# Editing a minibinder against a molybdopterin synthase subunit

The starting design is a 66-residue minibinder that lays its first strand alongside a strand of its target, the molybdopterin synthase catalytic subunit of Thermosulfidibacter takaii.

Target sequence: MITSVDRLIQEVTHSSDLDNLGMILIHKGIVRGKSRSGESIKALEVRCDPEKIEELEQQFSTHPGIEFVKVIVNTGKLQVGDEIMSIVVAGRFREDVIPTFQKLLELVKQNIEEKEIT

Starting design: SSRPSYLIVALNPRENAERDLEGDPPYLEAEYNDPDDIRFRRRGPISDEDAEEAAEFARELIRRLA

In silico complex, binder last:
Amino acid sequence: MITSVDRLIQEVTHSSDLDNLGMILIHKGIVRGKSRSGESIKALEVRCDPEKIEELEQQFSTHPGIEFVKVIVNTGKLQVGDEIMSIVVAGRFREDVIPTFQKLLELVKQNIEEKEIT
Amino acid sequence: SSRPSYLIVALNPRENAERDLEGDPPYLEAEYNDPDDIRFRRRGPISDEDAEEAAEFARELIRRLA
């Protein structure tokens, strides 16, 4: 299952002040069929603390110049081609959005545990 | 071998939105495994100038994320 980019963009535009919306960035991570060592992957087990993810989402939503933040992490046993995560940051200027997006992505990745099932 | 990722960039969504019933803004989609292997696709009516600008942002950001 992959979250629709068009629906995410609609969420941003419907909940934001359009005068303050100069950039939308979305990152999507997907389960691949091969490990870093080249072994075939049958599935990926993903775990995270949903309270920590929610806290990050709320924290970054209050950054100056940020209009919208959403973090989706899909947990459990995921198949090849399934979405692992989606991260959305939208705001006024690229100077506000890009650093916020990079830091949020870093922190979300640090809070996700992945185990490849081969 | 590497995990695929997608980066979506919509610049100036209000000014670049082409209206239908919902007013969906256009965007550039970057599918990548690493900074030197990026496939770009345009979604919706985006100008060549805006697509080139979005692609520059995507390349720079992907380098930093990798």

Binder Y6, I8, A10 and N12 form backbone hydrogen bonds with target K28, I26, I24 and G22, respectively. On one side of this pairing, binder Y27 covers target V5 and I9. On the other, the binder's second helix sets F57, L61 and L65 against a surface including target M23, L25, I98 and L105.

All structures here are computer models, and the effects on binding are predicted from them rather than measured. Each design is made from the best so far, called the reference, and compared with it.

1. I8L alters a first-strand residue that touches target V5 and I26. The variant is predicted to bind far less strongly than the reference. It cannot be placed reliably on the target, so contacts offer no explanation, though the equal size of the two residues suggests that shape matters.

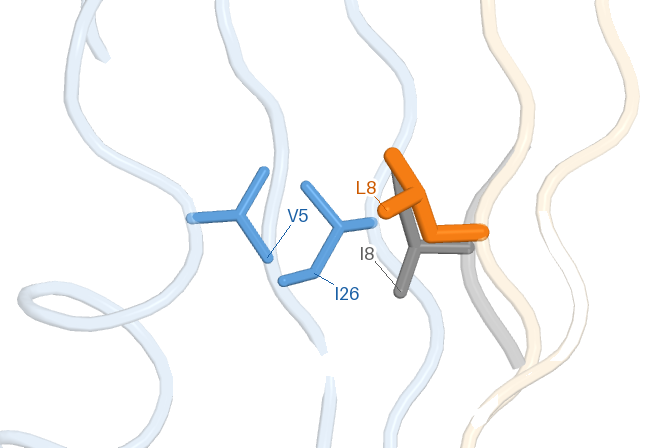
I8L beside target V5 and I26, with the old side chain gray, the new one orange and target residues blue. Here and below, any dashes link polar atoms that lie close in one sampled model; some don't hold up in repeat predictions, and the text doesn't count them.

2. R14P/R64L edits both helices: binder R14 touches target L18 and forms a salt bridge with D19, while binder R64 meets target Q102. Predicted affinity sinks far below the reference. The proline touches target L21, and the leucine only grazes Q102. Losing the salt bridge may be costly, but the edits are not tested separately.

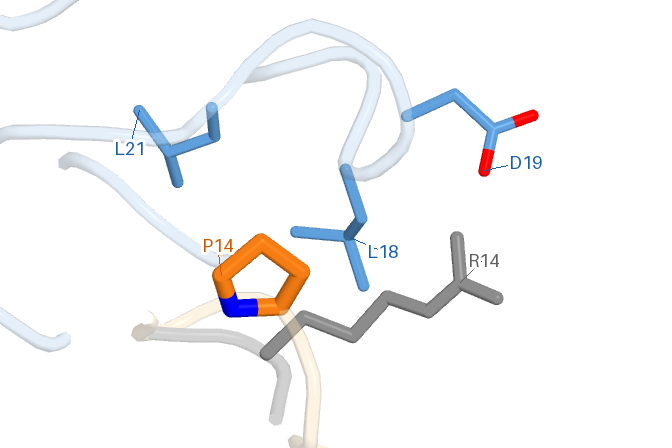
R14P with target L18, D19 and L21.

3. V9W/P13L enlarges a strand valine resting on target L25 and replaces a first-helix proline lying against target L21, G22 and I24. Modelled binding falls far short of the reference. No dependable arrangement emerges; crowding by tryptophan and loss of proline's rigidity are both possible causes.

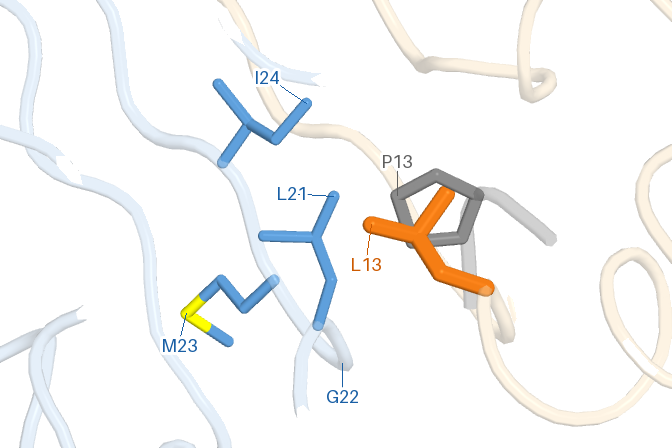
P13L with target L21, G22, M23 and I24.

4. V9Y/F57H changes the same valine and a second-helix phenylalanine that contacts target M23 and R94. This binder is expected to underperform the reference by a wide margin. Tyrosine reaches target M23 and L25, histidine keeps only R94, and binder N12 loses its backbone bond to target G22. The pair may distort the end of the strand pairing.

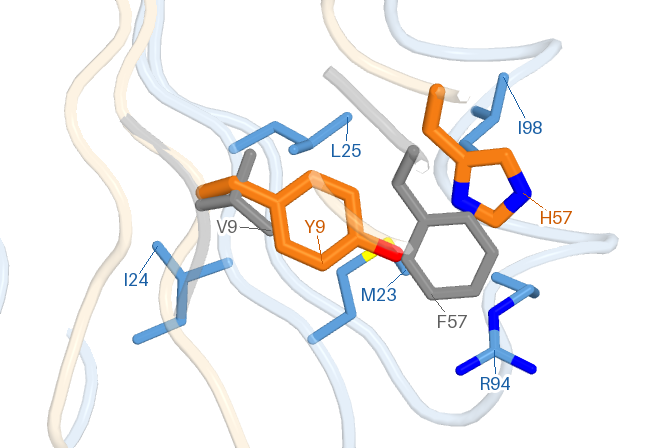
V9Y/F57H with target M23, L25, R94 and I98.

5. E22K/D24H replaces two loop acids: binder E22 has no steady partner, and D24 hydrogen-bonds to target Q10. The variant is predicted to bind about as strongly as the reference and is not kept. Histidine preserves the Q10 bond, perhaps explaining the tolerance, while a new salt bridge from binder R3 to target E116 brings no evident net gain.

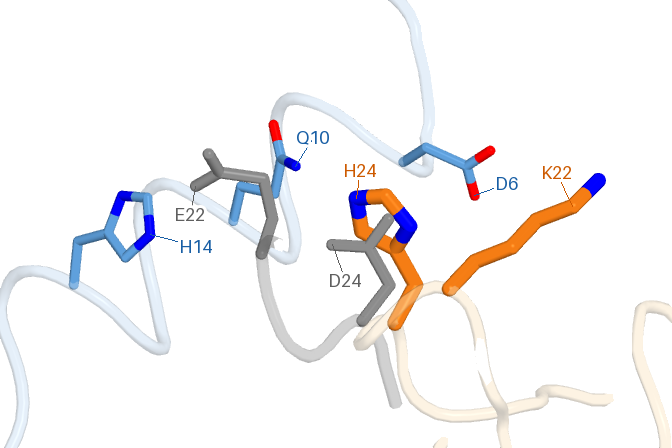
E22K/D24H with target D6, Q10 and H14.

6. Y27L removes a second-strand ring that covers target V5 and I9 and hydrogen-bonds to D6. Computed affinity drops below the reference. Leucine only brushes target I9, and new polar contacts elsewhere apparently cannot make up for the ring's broad coverage of this target helix.

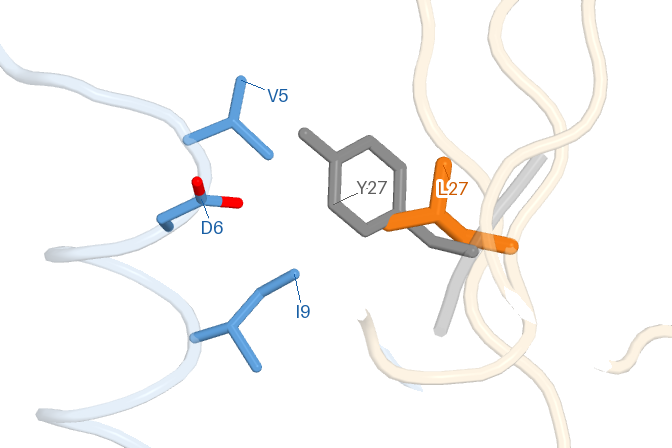
Y27L with target V5, D6 and I9.

7. A10R lengthens a first-strand residue that touches target I24 and pairs with its backbone. Predicted binding greatly underperforms the reference. Both interactions persist, so the contacts do not explain the loss; placing a charge beside a hydrophobic patch may be responsible.

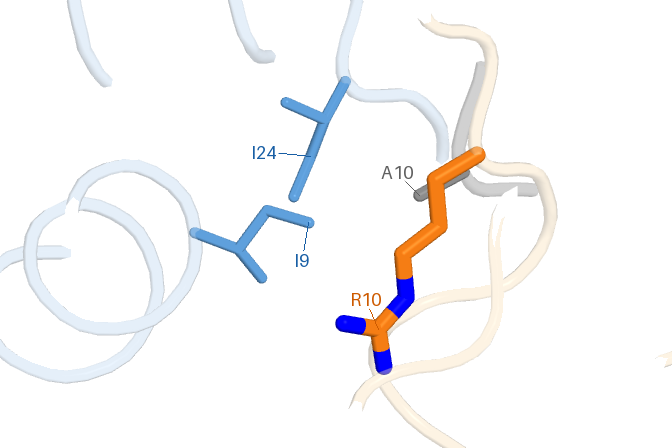
A10R with target I9 and I24.

8. D24R reverses the charge of the loop residue bonded to target Q10. This binder is predicted to outbind the reference, and the edit is carried forward. Arginine trades Q10 for a salt bridge with target D6. Its reach and dependable positive charge probably supply what the earlier histidine could not.

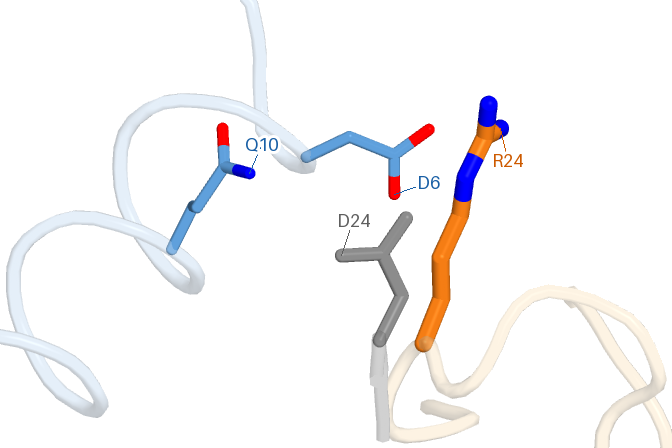
D24R with target D6 and Q10.

9. R64K shortens a second-helix side chain that now only skims target Q102. The variant is expected to bind about as strongly as the reference, and arginine stays. Lysine makes the same glancing contact, suggesting that little depends on which basic residue sits here.

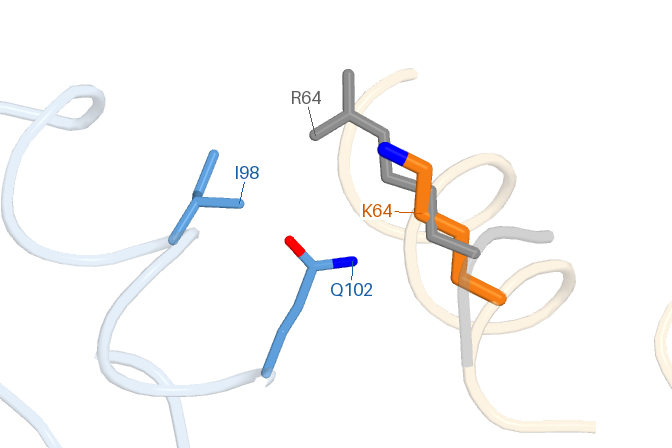
R64K with target I98 and Q102.

10. L61I moves the branch point of a second-helix side chain touching target F101 and Q102. Predicted affinity rises, and this design becomes the reference. Isoleucine contacts target L25, I98 and F101, while binder R64 gains a hydrogen bond to target Q102. The new shape seems to fit this hydrophobic cluster better.

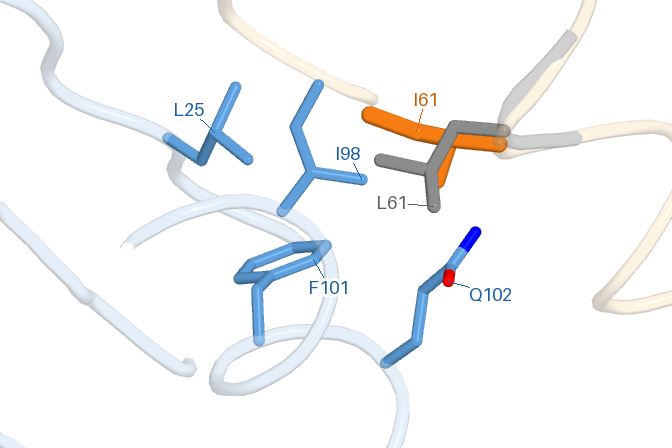
L61I with target L25, I98, F101 and Q102.

11. Y32Q replaces a second-strand tyrosine in marginal contact with target H27. Modelled binding underperforms the reference. Glutamine finds no steady partner, but so small a contact change explains little; the ring may help support the binder's own fold.

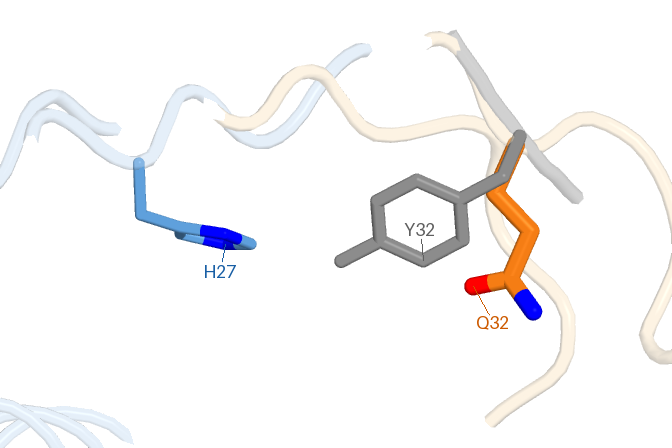
Y32Q with target H27.

12. N12L edits the loop residue whose backbone bonds to target G22. This binder is predicted to trail the reference. Leucine keeps the bond and settles against target L21, G22 and I24, but binder P13 loses those very contacts. It appears to displace a neighbor better suited to the site.

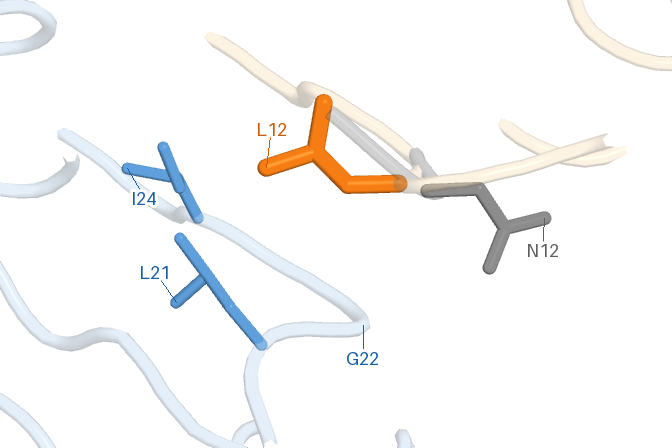
N12L with target L21, G22 and I24.

13. P4R/A10I edits the first strand, where binder P4 has no steady contact and A10 meets target I24. The variant is predicted to bind more strongly than the reference, and both edits are kept. Arginine, which has the amide hydrogen proline lacks, forms a backbone bond with target I30, and binder S2 gains one with target R32. Isoleucine contacts target I9, I24 and I26. Longer pairing, fuller hydrophobic packing or both could account for the gain.

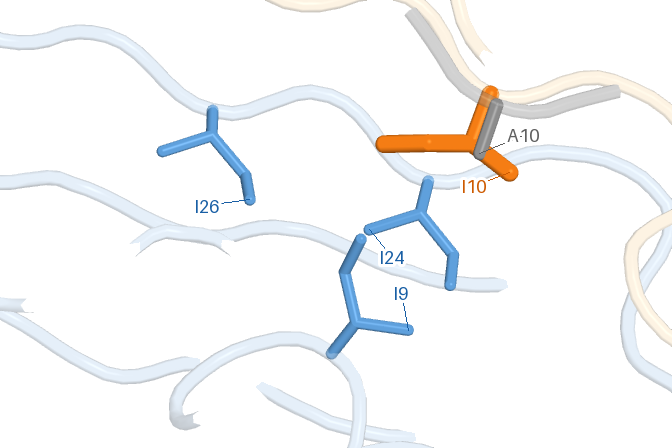
A10I with target I9, I24 and I26.

14. Y27H puts a smaller, more polar ring in place of the one covering target V5 and I9. Computed affinity sinks far below the reference. Histidine scarcely reaches target I9, and binder E22 lies near the like-charged target D6. As with leucine, lost coverage of the helix is a likely cause.

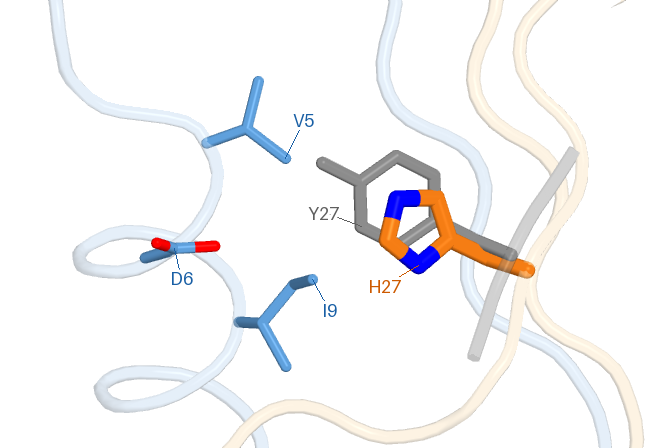
Y27H with target V5, D6 and I9.

15. S2H enlarges a residue near the binder's N-terminus that touches target E116 and bonds to the backbone of target R32. Predicted binding roughly parallels the reference, so serine stays. Histidine keeps the backbone bond, touches target K34 and I41, and hydrogen-bonds to target S35, E39 and E116. The cost of shedding water and ordering the terminus may cancel these additions.

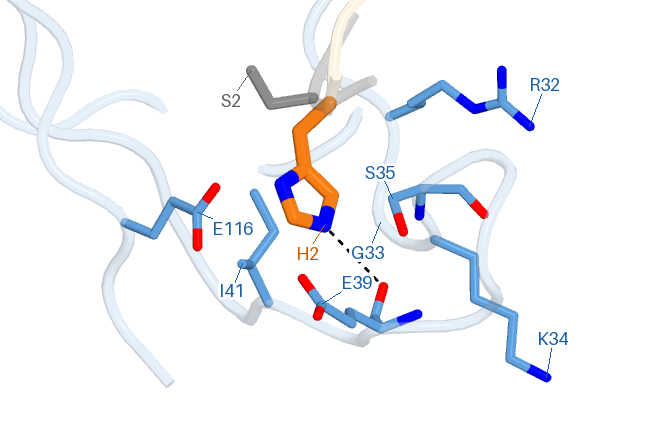
S2H with target R32, K34, S35, E39, I41 and E116.

16. I8Y/R64M changes the strand residue against target V5 and I26 and the helix residue against target Q102. This binder is expected to roughly match the reference and is not adopted. Both replacements preserve those contacts, and tyrosine adds target K28. Position 8 thus seems able to accept a ring, at least in this combination, despite the result with leucine.

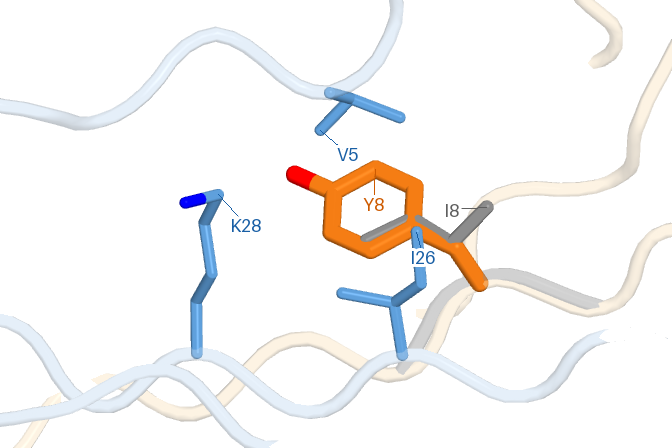
I8Y with target V5, I26 and K28.

17. S1E/V9A changes the terminal serine, which grazes target R32, K34 and R36, and trims the valine on target L25. The variant is predicted to bind far less strongly than the reference. Both new residues make only faint contacts; binder I61 loses target L25, and binder F57 loses target R94. Alanine may leave a gap that loosens the packing, though the glutamate could also contribute.

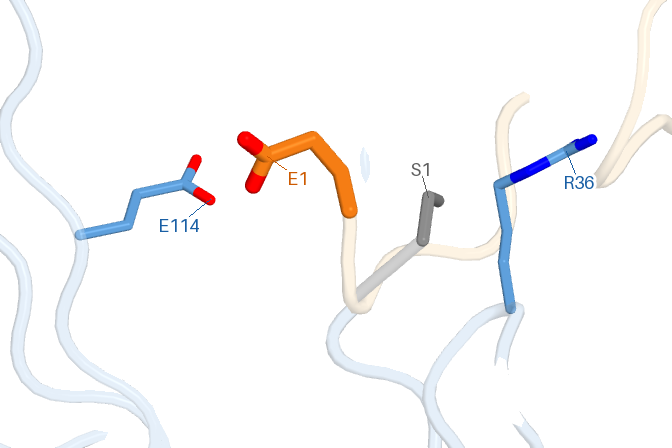
S1E with target R36 and E114.

18. L11H replaces a first-strand leucine in light contact with target G22, M23 and R94. Modelled affinity falls below the reference. Histidine makes firmer contact with target M23, but binder I10 loses target I26. A polar ring may be a poor match for these largely nonpolar surroundings.

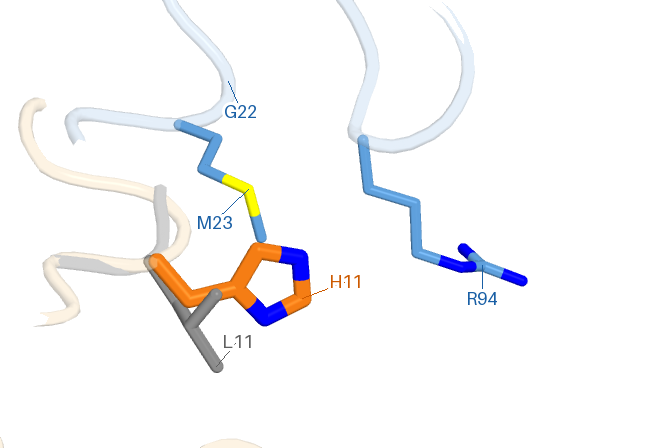
L11H with target G22, M23 and R94.

19. Y6E swaps a first-strand ring lying across target K28 and I30 for an acid. Predicted binding stays about level with the reference, and tyrosine is retained. Glutamate loses the packing but keeps the backbone bond to target K28, suggesting that the main chain matters most here.

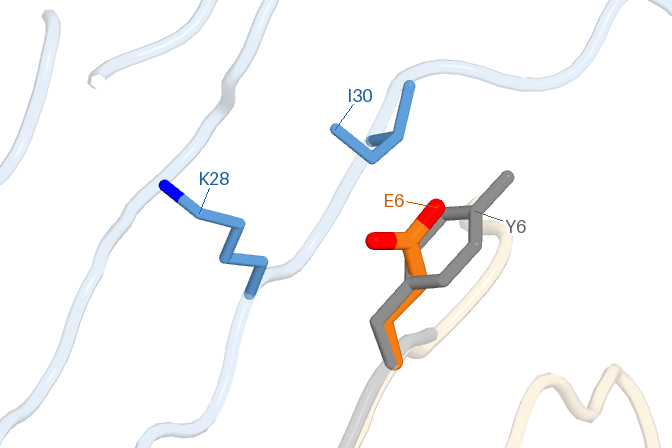
Y6E with target K28 and I30.

The best design overall is design 13, which carries P4R/A10I/D24R/L61I and is predicted to bind far more strongly than the starting design, with a confidently modelled interface.

Final design: SSRRSYLIVILNPRENAERDLEGRPPYLEAEYNDPDDIRFRRRGPISDEDAEEAAEFAREIIRRLA

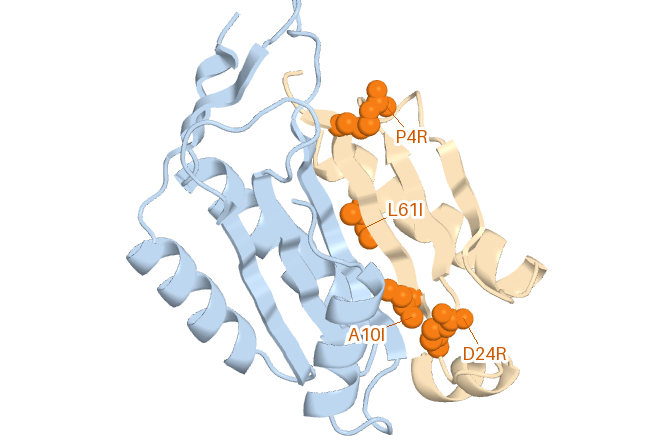
The final complex, with the target pale blue, the binder pale orange and the side chains of P4R/A10I/D24R/L61I as orange spheres.

For this target, the predictions favor a long backbone pairing, running from binder S2 to N12 along target R32 to G22, probably without proline at position 4. Hydrophobic side chains flank it. Toward target V5, I9, I24 and I26, the favored binder has isoleucine at 8 and 10 and tyrosine at 27. Toward target M23, L25, I98 and F101, it has valine at 9, phenylalanine at 57 and isoleucine at 61. At the rim, binder R24 is favored for its reach toward target D6, while binder P13 and R14 are worth preserving against target L21 and D19, respectively.

The predictions disfavor leucine at binder positions 8 and 12, arginine at 10, histidine at 11, and smaller replacements for the tyrosines at 27 and 32. Both larger and smaller residues at 9 fare poorly, though always alongside another edit. Binder positions 2, 6 and 64 appear more tolerant, and added contacts alone do not ensure stronger predicted binding.